Side-chain replacements in a nanobody against a bacterial S1 domain

The binder covers a patch of strands and adjoining loops where exposed aromatic and aliphatic side chains lie among charged ones. This surface belongs to the S1 motif domain of polyribonucleotide nucleotidyltransferase from Magnetococcus marinus, and the binder is a nanobody with three variable loops, CDR1 to CDR3. Nothing here is measured in a laboratory: the structures and the effect of each change are computed.

Target sequence: GQVYEGKVVRITDFGAFVNILPNKDGLVHISQLANRRVQNVTDVVKEGDVVTVKVLDVDRQGRVKLTMK

Starting nanobody: DVQLVESGGGLVQPGGSLRLSCAASGRTISDYVVGWFRQAPGKEREFVVAIVLDYAFYDAVSLEGRFTISRDNAKNTVYLQINSLRPEDTAVYYCASVDIWKKTGSLRDESYYYWGQGTLVTVSS

Predicted structure:
């Protein structure tokens, strides 16, 4: 559960990639963007936004899963 | 270095069911986008569904009720359960994958790195 302020660097159909530290990005899956069903990622965030995220998990390659909930 | 092999296709009657498998080797695909595409005779290949982590993304709401995608990480395999088969579901079904961090564009486009050979589903009328 570490909390970061990160910058949205890439938008996809399934979520947003957010830079949280130098050379470290995490993924906010679309299900983690809000406490409601989100139809489109761009309804909640856009590239360049600064967002508050919490770490859910880190995979074996050190890739970080994030939440905005 | 990921190899994908589809299986489970065959000849079925309308209303029948099939479970397609996409078995991966070479690398664990739990952190990959895995999508299913299909190509009917004389038509362009079209997106059906993808799974990203634990969530499914269907081409259309109508498919969501008949198609169910799932993943078994222990077997490194993604499944596509197809129920209530219709003649228009006749096609070669392809699975495709790409590292979740490398996927570009829409899930619907064919910017996937690894593709299987396809498995034929024929729904007789």
């Amino acid at each position: 559960g570490q909390v970061y302020e990160g910058k949205v660097v890439r938008i996809t159909d399934f979520g947003a990639f957010v830079n949280i530290l130098p050379n470290k990005d995490g993924l906010v899956h679309i299900s983690q963007l809000a406490n409601r069903r989100v139809q489109n990622v761009t309804d909640v965030v856009k590239e360049g936004d600064v967002v508050t995220v919490k770490v859910l998990d880190v995979d074996r390659q050190g890739r970080v899963k994030l939440t905005m909930k | 270095d990921v190899q994908l092999v589809e299986s489970g296709g065959g000849l079925v009657q309308p209303g029948g069911s099939l479970r397609l498998s996409c078995a991966a080797s070479g690398r664990t695909i739990s952190d990959y986008v895995v999508g299913w595409f299909r190509q009917a005779p004389g038509k362009e290949r079209e997106f059906v569904v993808a799974i990203v982590l634990d969530y499914a993304f269907y081409d259309a709401v109508s498919l969501e009720g008949r198609f169910t995608i799932s993943r078994d990480n222990a077997k490194n395999t993604v499944y596509l359960q197809i129920n209530s088969l219709r003649p228009e579901d006749t096609a070669v079904y392809y699975c495709a994958s790409v590292d979740i961090w490398k996927k570009t564009g829409s899930l619907r486009d064919e910017s996937y790195y690894y593709w299987g050979q396809g498995t034929l589903v024929t729904v007789s009328s």

Residues are numbered sequentially along each chain, without an antibody numbering scheme. Every replacement is in the binder, and each candidate is built on and compared with the template, the best design so far.

1. Arginine 27 to lysine, valine 52 to arginine and phenylalanine 57 to leucine are together predicted to be severely damaging. No reliable complex emerges. In the template, Arg27 only grazes the target, while Val52 and Phe57 in CDR2 rest on the target's Phe14, with Phe57 also reaching Ile30. A long, charged arginine may fit poorly in this nonpolar spot.

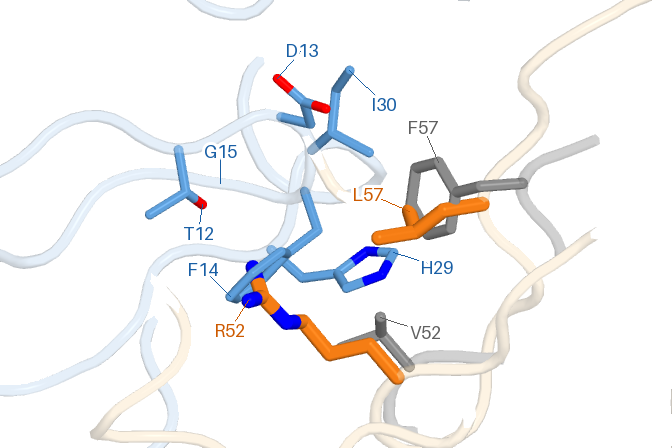
Valine 52 to arginine and phenylalanine 57 to leucine, overlaid on the template's pose near target Phe14, His29 and Ile30, with old side chains gray, new ones orange and target residues blue. The close-ups each come from a single predicted structure, whose polar contacts are dashed; the description keeps to bonds found in a majority of the models.

2. Arginine 27 to tyrosine, serine 106 to tyrosine and leucine 107 to proline are predicted to weaken binding sharply, leaving the pose uncertain. The template's CDR3 hydrogen-bonds to the target's Asp13 through Ser106 and the backbone of Leu107. Proline cannot donate a backbone hydrogen bond, and tyrosine is much bulkier than serine, so either could disturb this arrangement.

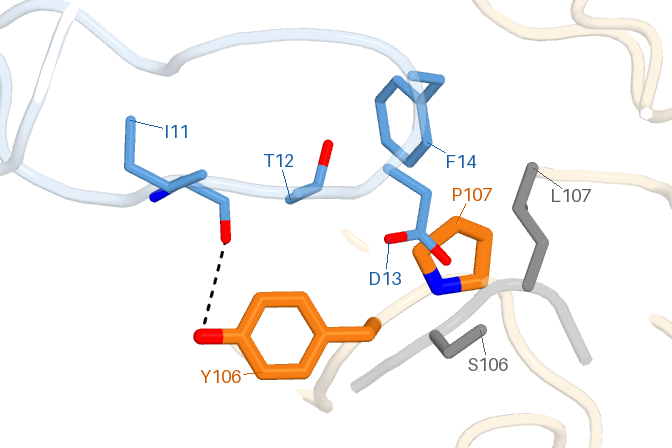
Leucine 107 to proline and serine 106 to tyrosine, beside target Asp13 and Phe14.

3. Aspartate 99 to serine, tryptophan 101 to phenylalanine and leucine 107 to isoleucine are predicted to be very harmful. The model finds no convincing placement. The template's Asp99 forms a salt bridge with the target's Arg63, and Trp101 spreads over target Phe17, Asp25, Gly26, Leu27 and Arg63. Losing the charge and shrinking the ring plausibly both cost contact.

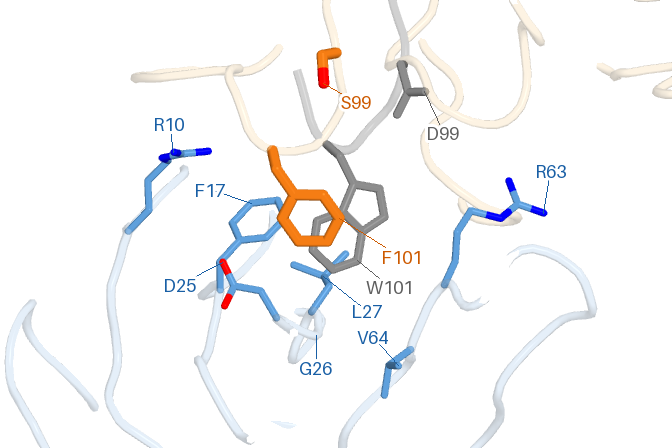
Tryptophan 101 to phenylalanine and aspartate 99 to serine, near target Phe17, Leu27 and Arg63.

4. Leucine 53 to tryptophan, tyrosine 55 to threonine and isoleucine 100 to valine are predicted to strengthen binding. Where Leu53 meets only the target's His29, Trp53 also covers Leu27 and Lys65. Thr55 gives up the hydrogen bond to target Ser31, and Val100 keeps Phe14 but loses Leu27. The broad indole ring probably outweighs these losses, although it is not tested alone. This candidate becomes the template.

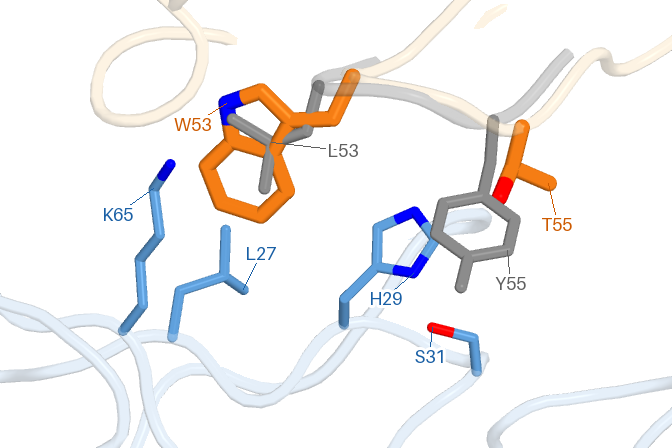
Leucine 53 to tryptophan and tyrosine 55 to threonine, with target Leu27, His29, Ser31 and Lys65.

5. Threonine 55 to tyrosine, valine 98 to glycine and lysine 103 to phenylalanine are predicted to be tolerated, with no clear change. Tyr55 again reaches the target's Ser31, Phe103 keeps the lysine's contacts with Arg10 and Phe14, and position 98 makes no lasting contact. The binder's Val33 gains target Phe14, but Asp31 loses a salt bridge to Lys65 and Val52 a backbone hydrogen bond to His29. Gains and losses may cancel, and the template stays.

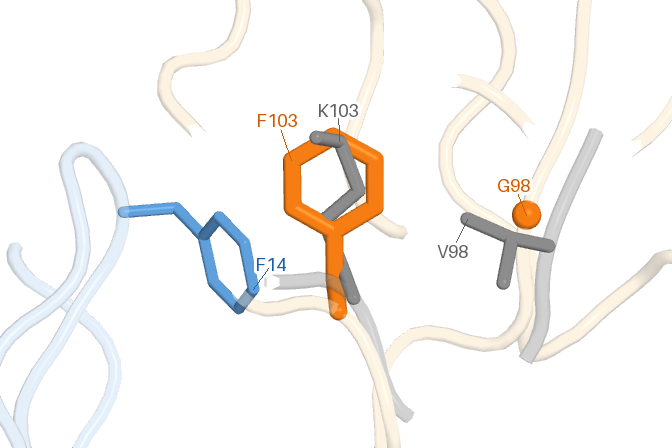
Lysine 103 to phenylalanine and valine 98 to glycine, with target Phe14.

6. Aspartate 31 to lysine, phenylalanine 57 to glycine and leucine 107 to methionine are predicted to be highly damaging. No dependable pose remains. The binder's Asp31, in CDR1, lies near the target's like-charged Asp59 but pairs with Lys65, an attraction that lysine would reverse. Glycine also removes the ring that covers target Phe14 and Ile30.

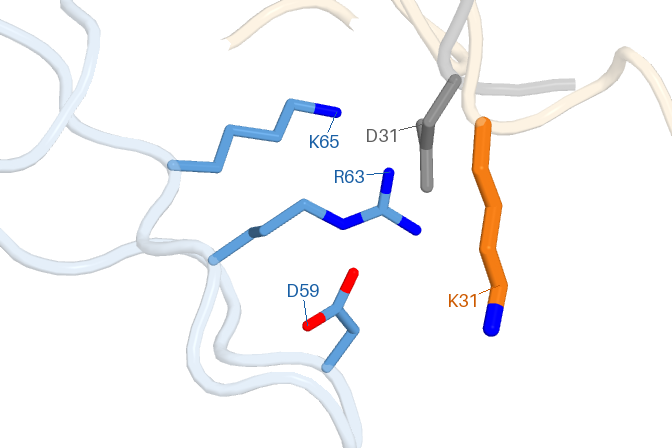
Aspartate 31 to lysine, near target Asp59, Arg63 and Lys65.

7. Valine 100 to tryptophan and serine 106 to asparagine are predicted to weaken binding greatly, and the complex is no longer modelled with confidence. Val100 sits against the target's Phe14, where isoleucine also fits but tryptophan may be too large. Asparagine could also upset the hydrogen bond from position 106 to target Asp13.

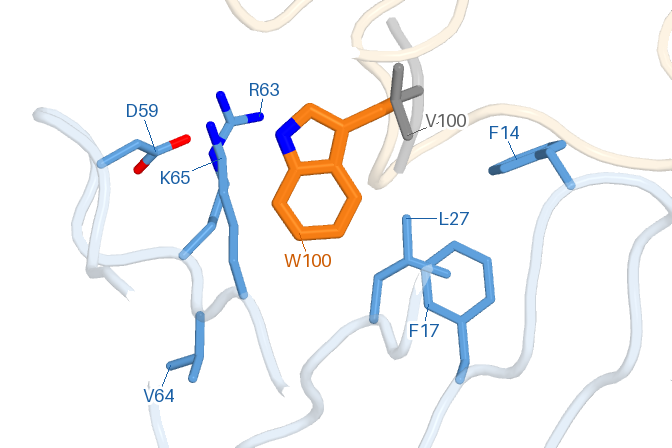
Valine 100 to tryptophan, among target Phe14, Phe17, Leu27 and Arg63.

8. Aspartate 99 to tryptophan, lysine 103 to arginine and serine 106 to leucine are predicted to do serious harm. The new contacts cannot be read reliably. Tryptophan cannot reproduce the salt bridge to the target's Arg63, nor can leucine's side chain hydrogen-bond to Asp13, so the likely cost is the loss of both polar links.

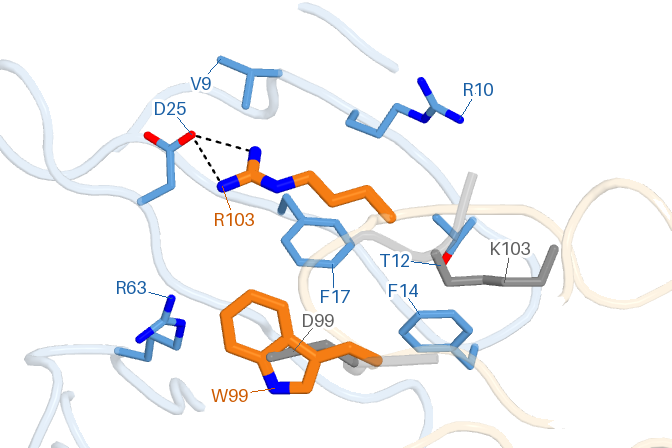
Lysine 103 to arginine and aspartate 99 to tryptophan, near target Arg10, Phe14 and Arg63.

9. Lysine 103 to phenylalanine and leucine 107 to phenylalanine are predicted to be harmful. Both rings preserve the earlier contacts, Phe103 adds the target's Thr12, and the binder's Val33 gains Phe14. Only the backbone hydrogen bond between Val52 and target His29 disappears, so the contacts do not readily explain the decline.

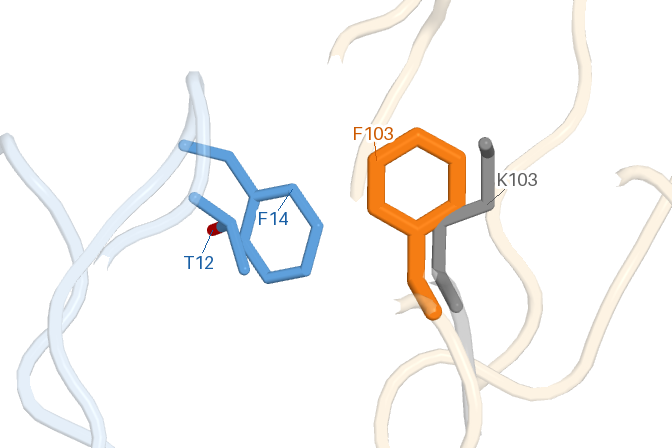
Lysine 103 to phenylalanine, beside target Thr12 and Phe14.

10. With aspartate 31 to arginine and leucine 107 to asparagine, binding is predicted to weaken drastically. The binder has no settled position. Arginine would put a positive charge near the target's Lys65, and asparagine a polar group where leucine lies against Phe14. Either mismatch could be responsible.

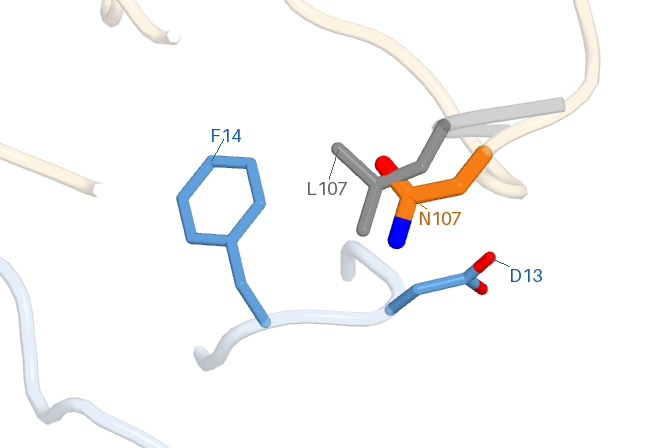
Leucine 107 to asparagine, beside target Asp13 and Phe14.

11. Aspartate 31 to phenylalanine and serine 106 to threonine are predicted to be damaging. Phe31 lies against the target's Asp59 but forfeits the Lys65 salt bridge, and Thr106 touches Asp13 without the hydrogen bond. The binder's Val52 and Phe57 gain packing on target His29, which apparently does not repay the lost polar interactions.

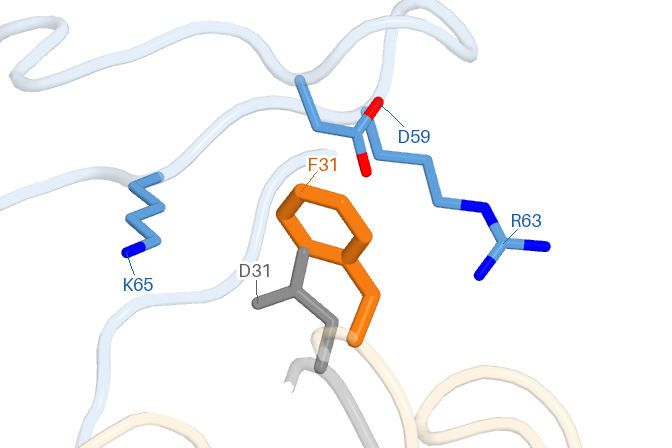
Aspartate 31 to phenylalanine, with target Asp59, Arg63 and Lys65.

12. Valine 52 to leucine, tryptophan 101 to glutamate and lysine 103 to phenylalanine are predicted to be extremely harmful. No trustworthy pose is obtained. Phe103 is accommodated in earlier candidates, which points toward the other replacements. Glutamate is a poor substitute for the ring covering target Phe17, Leu27, Arg63 and Val64, and Leu52 may crowd Phe14.

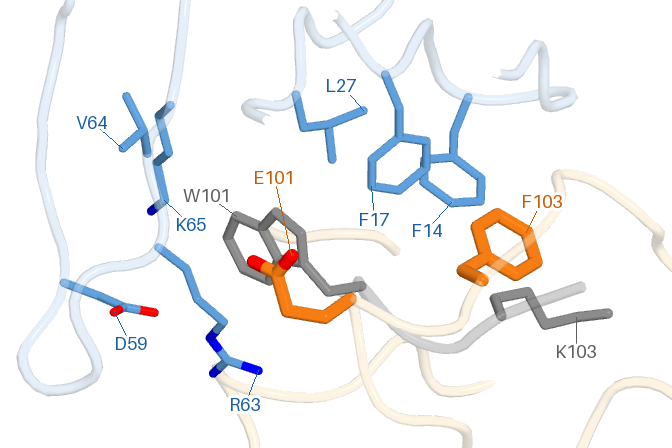
Tryptophan 101 to glutamate and lysine 103 to phenylalanine, overlaid on the template's pose near target Phe14, Phe17, Leu27 and Arg63.

13. Valine 52 to threonine and phenylalanine 57 to tryptophan are predicted to weaken binding. The old contacts persist, while Thr52 adds a hydrogen bond to the target's His29 and Trp57 extends to Asp13. The contacts alone do not account for the result, though burying a hydroxyl beside target Phe14 may carry a cost.

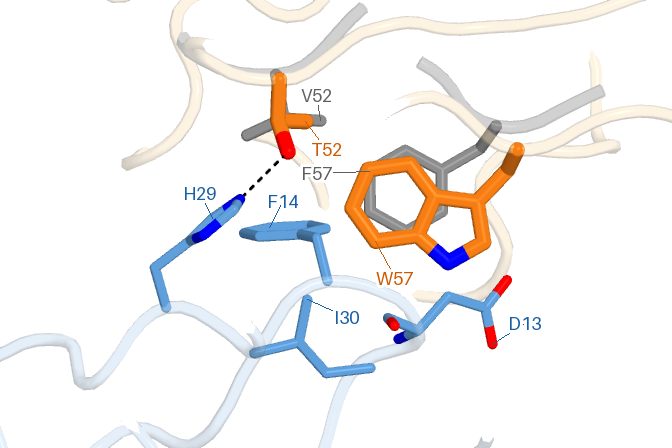
Phenylalanine 57 to tryptophan and valine 52 to threonine, with target Asp13, Phe14, His29 and Ile30.

14. Leucine 107 to phenylalanine, glutamate 110 to glutamine and tyrosine 112 to asparagine are predicted to be advantageous. Phe107 retains leucine's contacts with target Asp13 and Phe14, and the binder's Val33 gains Phe14. Positions 110 and 112 make no persistent contact before or after. Since Phe107 also appears in the less favorable candidate 9, it cannot simply take the credit. All three replacements enter the template.

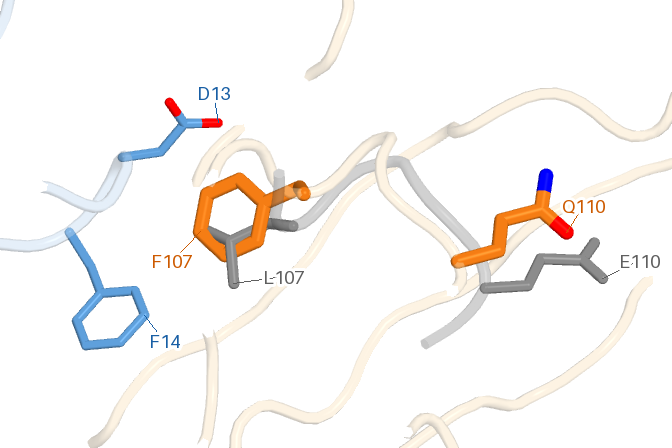
Leucine 107 to phenylalanine and glutamate 110 to glutamine, with target Asp13 and Phe14.

15. Tryptophan 53 to glycine and phenylalanine 107 to leucine are predicted to be strongly damaging. Gly53 loses the target's Leu27 and Lys65 and only brushes His29, which the binder's Thr55 also releases. Leu107 holds target Asp13 but not Phe14. Leucine serves at 107 in earlier templates, so removal of the tryptophan is the likelier cause.

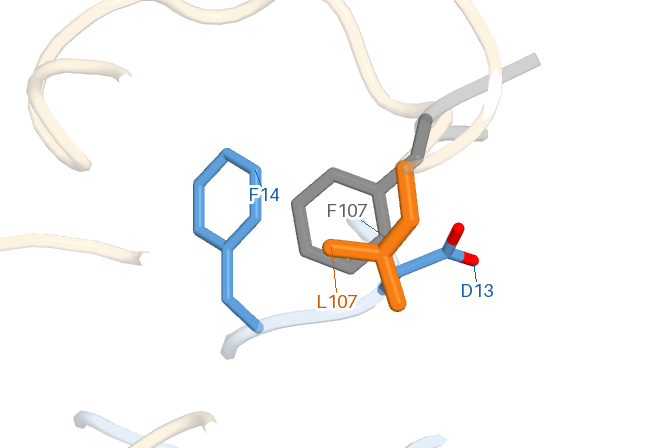
Phenylalanine 107 to leucine, beside target Asp13 and Phe14.

16. Threonine 55 to tyrosine, valine 98 to glycine and lysine 103 to phenylalanine are predicted to be helpful on this template. Tyr55 now hydrogen-bonds to the target's Ser31, Phe103 adds Thr12, and the binder's Gly105 forms a backbone-to-backbone hydrogen bond with target Ile11. Gly98 makes no steady contact. The same set is neutral in candidate 5, suggesting that its value depends on the intervening CDR3 changes. It is carried forward.

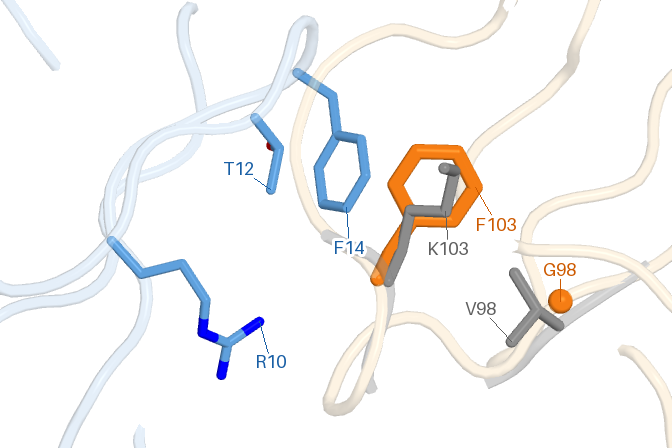
Lysine 103 to phenylalanine and valine 98 to glycine, with target Arg10, Thr12 and Phe14.

17. Threonine 28 to serine and tyrosine 32 to aspartate are predicted to strengthen binding. Neither CDR1 position touches the target consistently, before or after, so the contacts offer no explanation. An effect on loop shape or overall charge is possible. This candidate becomes the template.

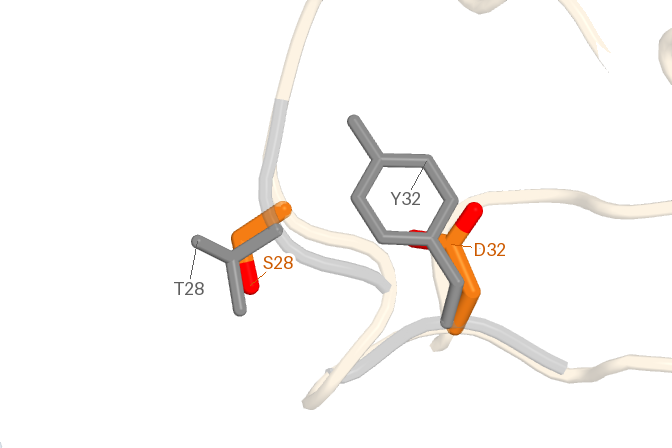
Threonine 28 to serine and tyrosine 32 to aspartate, with no target residue near enough to be drawn.

18. Aspartate 31 to tyrosine, phenylalanine 57 to arginine and lysine 102 to aspartate are predicted to be very damaging. Tyr31 abandons the aspartate's salt bridge, by now to the target's Arg63. Arg57 trades packing on target Phe14 and Ile30 for a salt bridge to Asp13 and a hydrogen bond to the Gln39 backbone. Position 102 only grazes target Arg10 either way. The binder's Tyr55 shifts from target Ser31 onto Phe14 and Ile30, and Asp99 pairs with Arg63, but these gains seem insufficient.

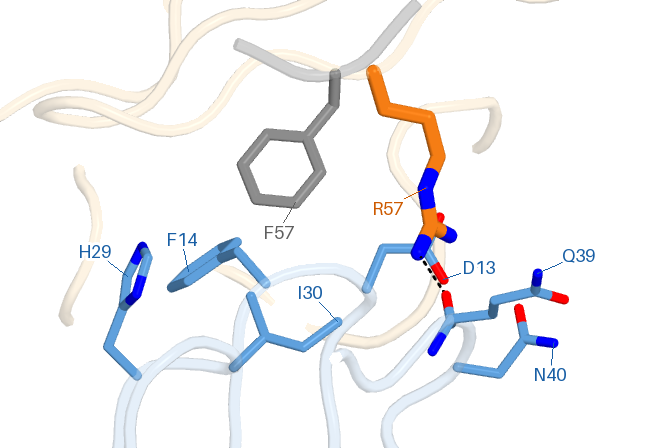
Phenylalanine 57 to arginine, near target Asp13, Phe14, Ile30 and Gln39.

The best design is candidate 17, which accumulates the changes of candidates 4, 14 and 16, with position 55 back at tyrosine. Its interface is modelled with confidence, and it is predicted to bind far better than the starting nanobody.

Final nanobody: DVQLVESGGGLVQPGGSLRLSCAASGRSISDDVVGWFRQAPGKEREFVVAIVWDYAFYDAVSLEGRFTISRDNAKNTVYLQINSLRPEDTAVYYCASGDVWKFTGSFRDQSNYYWGQGTLVTVSS

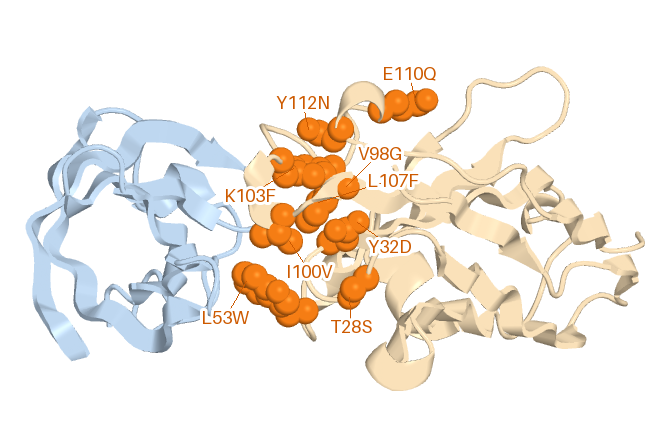
The final complex, with the target pale blue, the binder pale orange and side chains that differ from the start as orange spheres.

The predictions favor a nonpolar enclosure around the target's Phe14, built from valines at binder positions 33, 52 and 100 and phenylalanines at 57, 103 and 107. They also favor broad rings on the neighboring surface: Trp101 over target Phe17, Leu27, Arg63 and Val64, Trp53 over Leu27, His29 and Lys65, and Tyr55 against His29 and Ser31. Polar links complete the interface. The CDR3 backbone hydrogen-bonds to target Arg10, Ile11 and Asp13, the small hydroxyl side chain of Ser106 meets Asp13, and the binder's Asp31 pairs with a basic target residue.

The predictions disfavor candidates that remove the acid at 31 or 99, shrink the tryptophans, enlarge Ser106, put tryptophan at 100, or bring charged or polar side chains to 52, 57 or 107. Because these replacements come in groups, each preference is an inference, and the same change can fare differently on another template.